User: The target is a Cupin type-2 domain-containing protein from saccharomyceta: MVFSKVANREEPVYDATRPFPALKVLYHYKVLSAPGNSVLALKVTFPPGGSTPPHTHAGAFVAVHVLSGSVLNKMDDDPMTIKNAGDSFYEAPGCRHRISDNASETEEAVIIAMLMLSTEKMDEIVNKEGAAGLLVIDEEYREAQMEKLQAQHGAK
The starting design is a 72-residue minibinder: GKKFKSELEQMAINIVMSGGTPDQYEAAKKRIKRSLKKVKKKSGKKEAEEAEEMADRMLDILDAAQEQAEQQ

In silico complex, binder last:
Amino acid sequence: MVFSKVANREEPVYDATRPFPALKVLYHYKVLSAPGNSVLALKVTFPPGGSTPPHTHAGAFVAVHVLSGSVLNKMDDDPMTIKNAGDSFYEAPGCRHRISDNASETEEAVIIAMLMLSTEKMDEIVNKEGAAGLLVIDEEYREAQMEKLQAQHGAK
Amino acid sequence: GKKFKSELEQMAINIVMSGGTPDQYEAAKKRIKRSLKKVKKKSGKKEAEEAEEMADRMLDILDAAQEQAEQQ
């Protein structure tokens, strides 16, 4: 009997000292074949060691493709997986993205995340707060994120 | 105040992370200042002081992020 050790990759606990990924809007469209809905695509660039706090997506459906590198992915209570370049996955509306991290401490990772949401709700969020508003960081991590932004921008 | 603080913090974080426009920075600062004014009118001394400290912190981050973006 061959017993394969599950990868010795322990699930990380969110560490606010790790850098937040860079977000860039690639496109933002109304979905003409499903009126009342919009899609927005984010290019998410994880620096080496990059980490996203646990979050939800404001009720959006999310489809993700890994362009390069590898990411750690854990949604709800499902087992953590490693997604490599060429892999895809989705996030159901209301799903909690518990781990969204670069799998590497030395190389960049890049994913494309397409989010679909009602046009009204997406416009409200994006116009008011920008596309990062589609990542609703869990409340207990917001102070730590503020501290990281203070250090990054020199605010006190 | 807990919901008030959390929503304003998330707004500030999101604008900075999205590479906010001058209009978004200005609107966010106005919203924070307006919300602080309301809290100070309706709250006791301790709660008002806590809200002012929180608002000042958010305004400082928005100012610093905007200034840094303009220098780039």
Where do they meet?

Model: At a largely helical site near the target's C-terminus. Binder helix 1 lies against the target's Glu129 to Gly133, its Phe20, and the helix bearing Arg142, Met146 and Leu149. Binder helix 3 meets that same target helix around Gln150 and His153, while helix 2 approaches target Lys128. All structures and binding outcomes here are computed predictions, with no experiment behind them.

User: Call the best design so far the parent, and compare each round of binder substitutions with it. Does p.Ile61Val make the binder less effective?

Model: No, it is predicted to be more effective. In helix 3, Ile61 rests against target Met146, Gln150 and Ala155. Valine, one carbon smaller, keeps the first two and trades Ala155 for Leu149. Binder Met58 also reaches target Met146, and binder Ser18 gains a hydrogen bond to the backbone of target Glu129. The smaller side chain may let the helices settle closer. Val61 is carried forward.

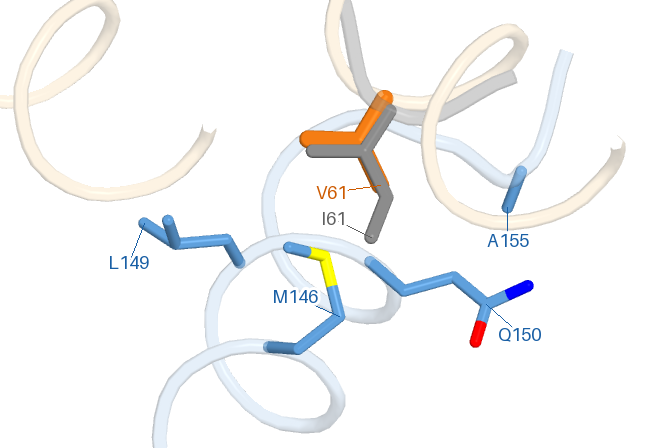
The p.Ile61Val substitution, with the old side chain gray, the new one orange, and target Met146, Leu149, Gln150 and Ala155 blue. Throughout, dashed lines are the polar contacts of just the one model drawn; the description keeps to bonds found in a majority of the models.

User: Is binding lower or higher after p.Asp23Glu?

Model: Neither; predicted binding is essentially the same. This helix 2 position makes no lasting contact with the target as either residue, and its negative charge is preserved. Binder Ser18 loses its bond to the target's Glu129 backbone, at no evident cost. The parent keeps Asp23.

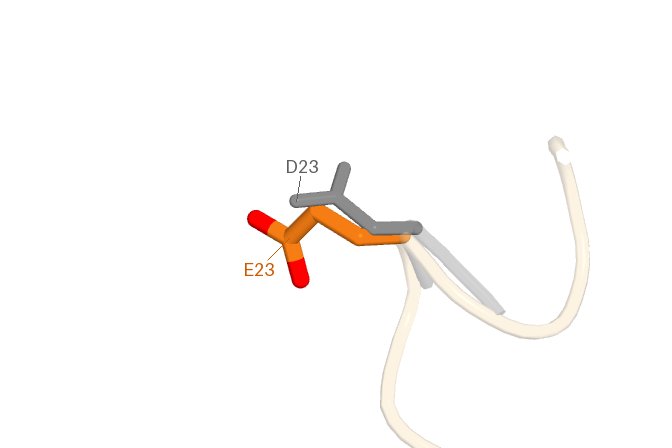
The p.Asp23Glu substitution, with no target residue near enough to show.

User: How would p.Ser18Asn together with p.Glu67Asp change engagement with the target?

Model: The pair greatly weakens predicted engagement. Ser18, in helix 1, hydrogen bonds to the backbone of target Glu129, Ala131 and Ala132 and sits against Gly130, whereas Glu67, in helix 3, has no persistent partner on the target. The altered binder cannot be placed reliably. Position 18 is the likelier cause, but this round cannot separate the two, and neither is kept.

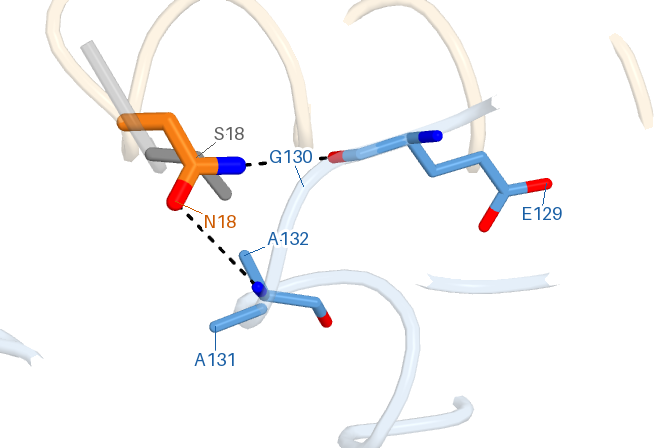
The p.Ser18Asn substitution beside target Glu129, Gly130, Ala131 and Ala132.

User: Does p.Gln68Glu render the binder less effective?

Model: No, it is expected to be about equally effective. Gln68, in helix 3, leans on target His153 and hydrogen bonds to it. Glutamate retains the bond without the packing. Elsewhere, binder Lys5 forms a salt bridge with target Glu143, but there is no net gain, so Gln68 stays.

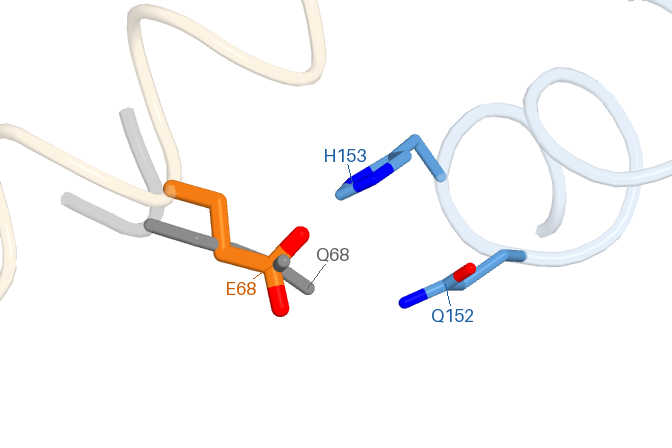
The p.Gln68Glu substitution with target Gln152 and His153.

User: Is binding lower or higher with p.Gln24Asn?

Model: Much lower, by prediction. From helix 2, Gln24 hydrogen bonds to the backbone of target Val126 and Asn127. Asparagine carries the same amide on a shorter arm and apparently cannot reach. Binder Arg31 gains a bond to the target's Lys128 backbone, but binder Asn14 and Ser18 lose contacts around target Glu129 and Gly130. The parent is unchanged.

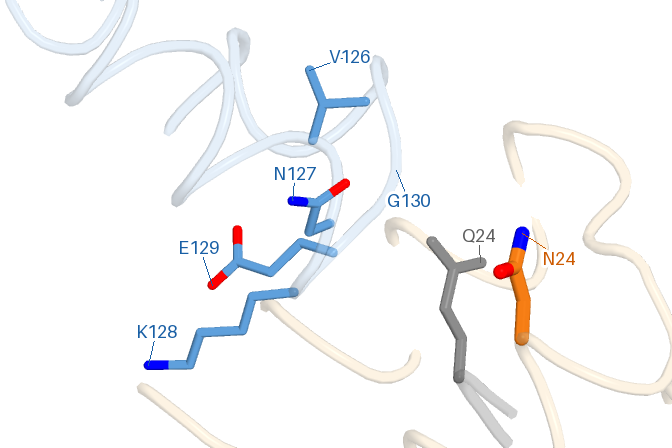
The p.Gln24Asn substitution alongside target Val126 through Gly130.

User: How would p.Met17Phe change engagement?

Model: It sharply weakens modelled engagement. Met17, in helix 1, touches target Phe20. Phenylalanine keeps that contact and adds target Leu149, and binder Lys5 pairs with target Glu143, while binder Ser18 loses its bond to target Glu129. These contacts do not explain so large a drop; perhaps a rigid ring fits poorly where a flexible chain can adapt. The substitution is dropped.

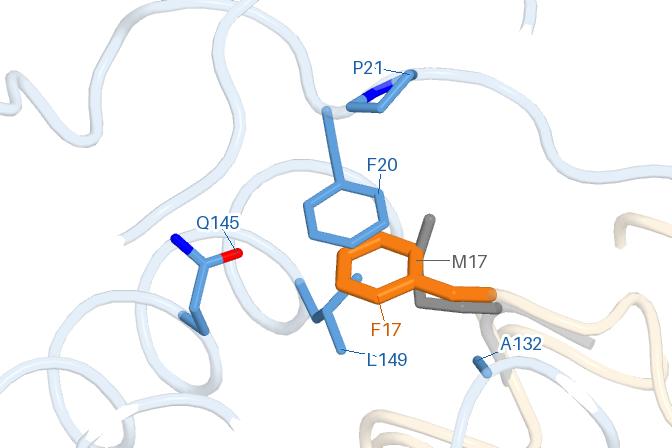
The p.Met17Phe substitution among target Phe20, Pro21, Ala132, Gln145 and Leu149.

User: Does p.Ser18Met make the binder less effective?

Model: Yes, far less effective in the prediction. Methionine lies against target Leu23 and Ala132, but has no hydroxyl to replace serine's bonds to the target backbone. Helix 1 gains some contacts, including a backbone bond from Met17 to target Leu23, yet loses packing against target Glu129 and Leu149. Hydrophobic bulk seems a poor exchange for a compact polar fit. Ser18 stays.

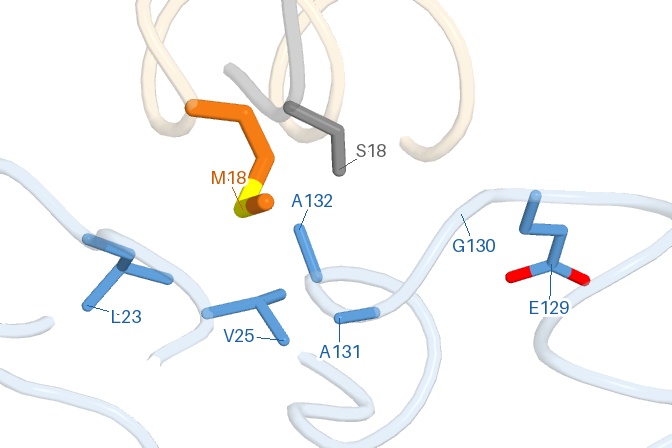
The p.Ser18Met substitution with target Leu23, Val25 and Glu129 through Ala132.

User: Is binding lower or higher after p.Gln24Ile?

Model: Predicted binding is lower. Isoleucine rests on target Asn127, but its hydrocarbon side chain cannot make glutamine's hydrogen bonds, which probably accounts for the loss. Binder Ser18 also gives up its bond to target Glu129, and new packing of binder Gln10 against target Val136 and Ile137 does not compensate. The parent keeps Gln24.

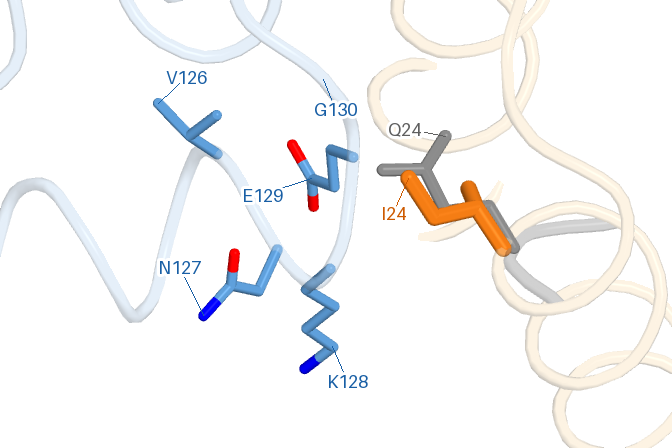
The p.Gln24Ile substitution next to target Val126 through Gly130.

User: How would p.Ser18Asn alone affect engagement?

Model: It greatly weakens computed engagement. Where serine bonds to the target backbone, asparagine again leaves no trustworthy bound arrangement, so the damage does not require p.Glu67Asp. Taken with methionine, this suggests that the turn around target Gly130 has room for a small hydroxyl and little more, even if the replacement is polar. The parent stands.

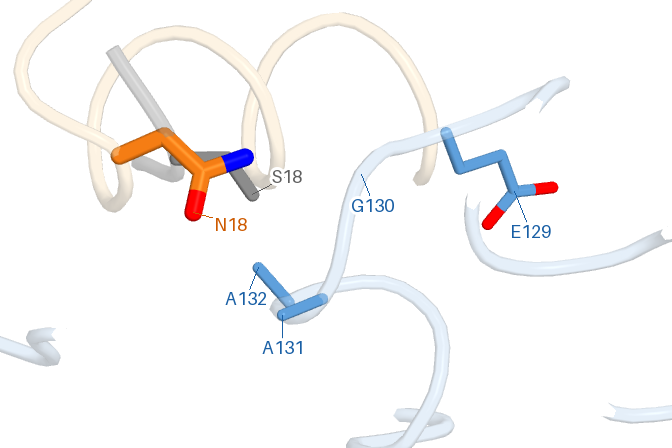
The p.Ser18Asn substitution facing target Glu129 through Ala132.

User: Does p.Arg57Phe render the binder less effective?

Model: No, it is modelled as more effective. Arg57, in helix 3, lies on target Met146 and Gln150. Phenylalanine holds both and adds Glu147. Binder Ala12 also meets target Met146, and binder Lys5 forms a salt bridge with target Glu143. The ring plausibly covers the methionine and the nonpolar stems of its neighbours better than a flexible, charged chain. Phe57 joins the parent.

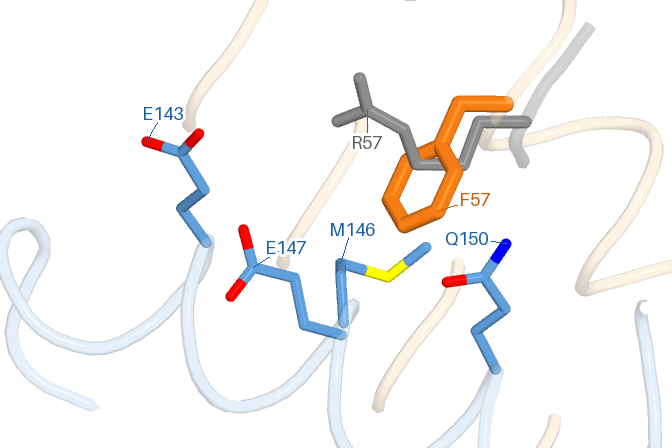
The p.Arg57Phe substitution with target Glu143, Met146, Glu147 and Gln150.

User: Is binding lower or higher following p.Gln68Ser?

Model: Neither; it is predicted to be about the same. Serine only grazes target His153, giving up glutamine's hydrogen bond, and binder Val16 loses contact with that histidine too. Since glutamate is also tolerated, position 68 appears to contribute little. Gln68 remains.

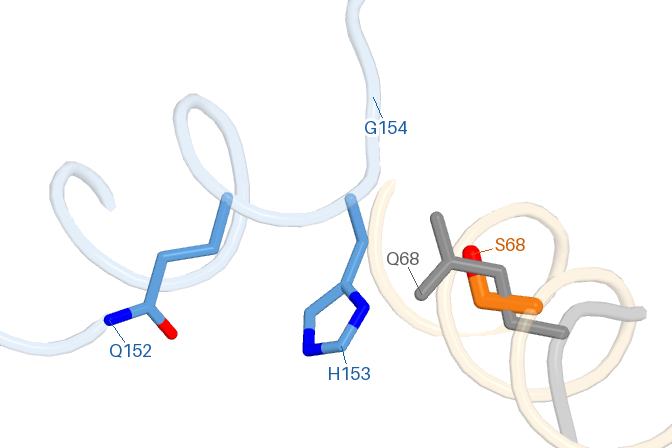
The p.Gln68Ser substitution near target Gln152, His153 and Gly154.

User: How would p.Met17Leu with p.Met58Ile change engagement?

Model: Together they strengthen predicted engagement. Leu17 in helix 1 still touches target Phe20, and Ile58 in helix 3 still touches target Met146, so the contacts offer no explanation. Branched side chains are less flexible than methionine and may cost less to hold in place, but neither substitution can be credited alone. Both are carried forward.

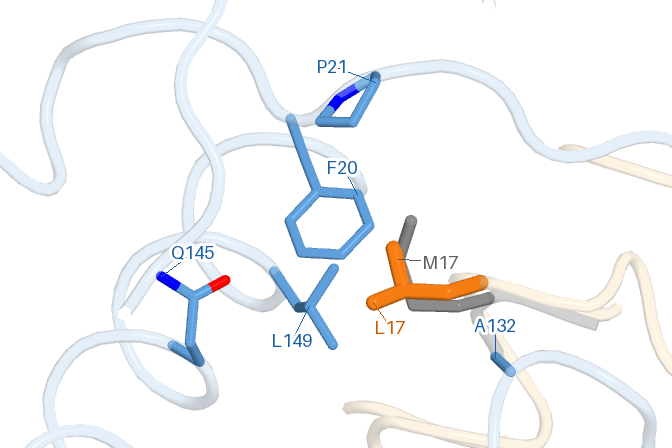
The p.Met17Leu substitution among target Phe20, Pro21, Ala132, Gln145 and Leu149.

User: Does p.Gln24Ile make this parent less effective?

Model: Yes, it is again predicted to be less effective. Isoleucine now merely brushes target Asn127 and Lys128, and the bonds to the backbone of Val126 and Asn127 are gone. Binder Lys5 adds packing with target Glu143, which is not enough. Gln24 stays, and seems to need both its length and its amide.

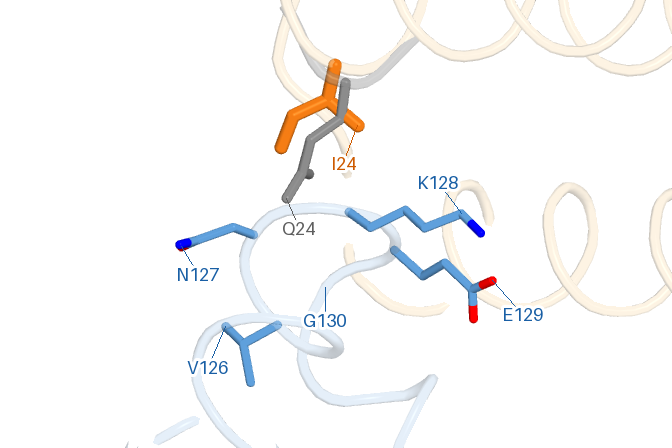
The p.Gln24Ile substitution beside target Val126 through Gly130.

User: Is binding lower or higher after p.Ile15Asp plus p.Val16Ser?

Model: Far lower, as computed. In the parent's helix 1, Ile15 rests on target Glu129, and Val16 on target Leu149 and His153. No dependable complex emerges for the variant, so its contacts are unknown. Aspartate could repel the glutamate, and serine could forfeit hydrophobic packing; either or both may be responsible. Neither is kept.

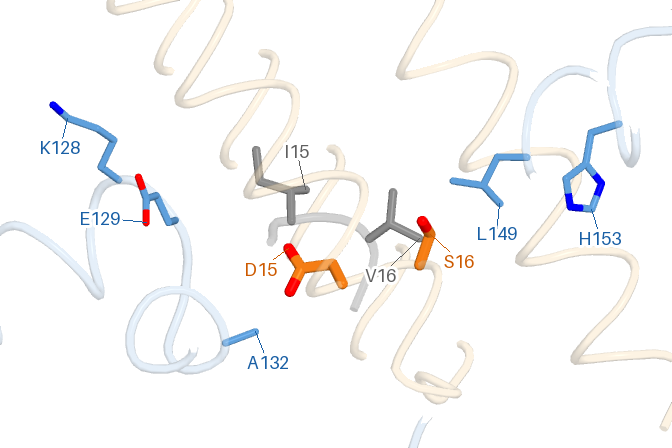
The p.Ile15Asp and p.Val16Ser substitutions with target Lys128, Glu129, Ala132, Leu149 and His153.

User: How would p.Leu17Phe alter engagement?

Model: It greatly weakens expected engagement. The ring adds target Leu149 to leucine's contact with Phe20, but its binder neighbours suffer: Ile13 leaves target Leu149, Val16 leaves target His153, and Ser18 loses its bond to target Ala131. Phenylalanine fares badly against both methionine and leucine, suggesting that it disturbs how helix 1 sits. Leu17 stays.

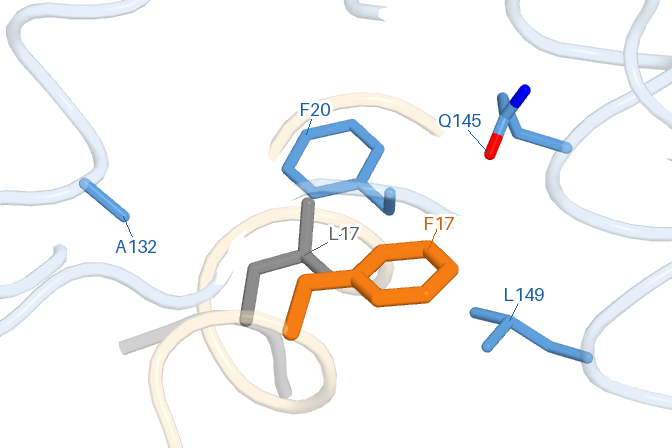
The p.Leu17Phe substitution amid target Phe20, Ala132, Gln145 and Leu149.

User: Does p.Asn14Ser render the binder less effective?

Model: No, it is predicted to be more effective. In helix 1, serine preserves asparagine's hydrogen bond to target Glu129 and its packing against Glu129 and Ala132, shedding only Gly133. Binder Gln10 exchanges its bond to target Arg142 for bonds to the backbone of target Leu135 and Ile137, and touches Val136. The smaller residue may let helix 1 approach that loop. Ser14 is kept.

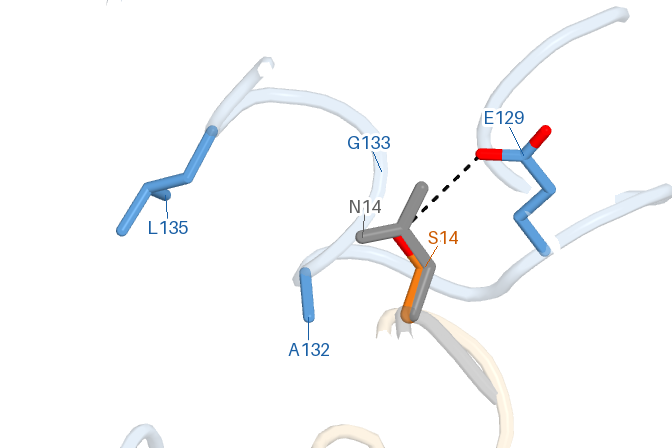
The p.Asn14Ser substitution with target Glu129, Ala132, Gly133 and Leu135.

User: Which design is best overall?

Model: The one combining p.Asn14Ser, p.Met17Leu, p.Arg57Phe, p.Met58Ile and p.Ile61Val. It is predicted to bind far better than the starting design, with a confidently modelled interface. Its sequence is: GKKFKSELEQMAISIVLSGGTPDQYEAAKKRIKRSLKKVKKKSGKKEAEEAEEMADFILDVLDAAQEQAEQQ

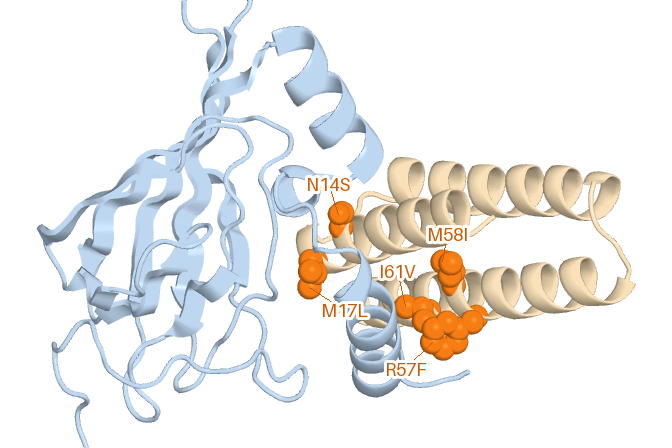
The whole final complex, with the target pale blue, the binder pale orange, and side chains that differ from the start as orange spheres.

User: What does this target want from a binder?

Model: The predictions favor well-sized polar side chains against its exposed backbone. Binder Ser18 bonds to target Glu129, Ala131 and Ala132, binder Gln24 reaches target Val126 and Asn127, and binder Gln10 meets target Leu135 and Ile137. At binder position 14, beside target Glu129, serine does better than asparagine.

They also favor hydrophobic cover around target Met146 and Leu149, supplied by binder Ala12, Ile13, Val16, Phe57, Ile58 and Val61, with a ring at 57 and a compact side chain at 61. Facing target Phe20, binder position 17 suits a nonaromatic hydrophobe such as leucine. Binder positions 23 and 68 seem indifferent to the substitutions tried.

On the binder, the predictions argue against enlarging Ser18, shortening Gln24 or removing its amide, placing phenylalanine at 17, and making 15 and 16 polar together.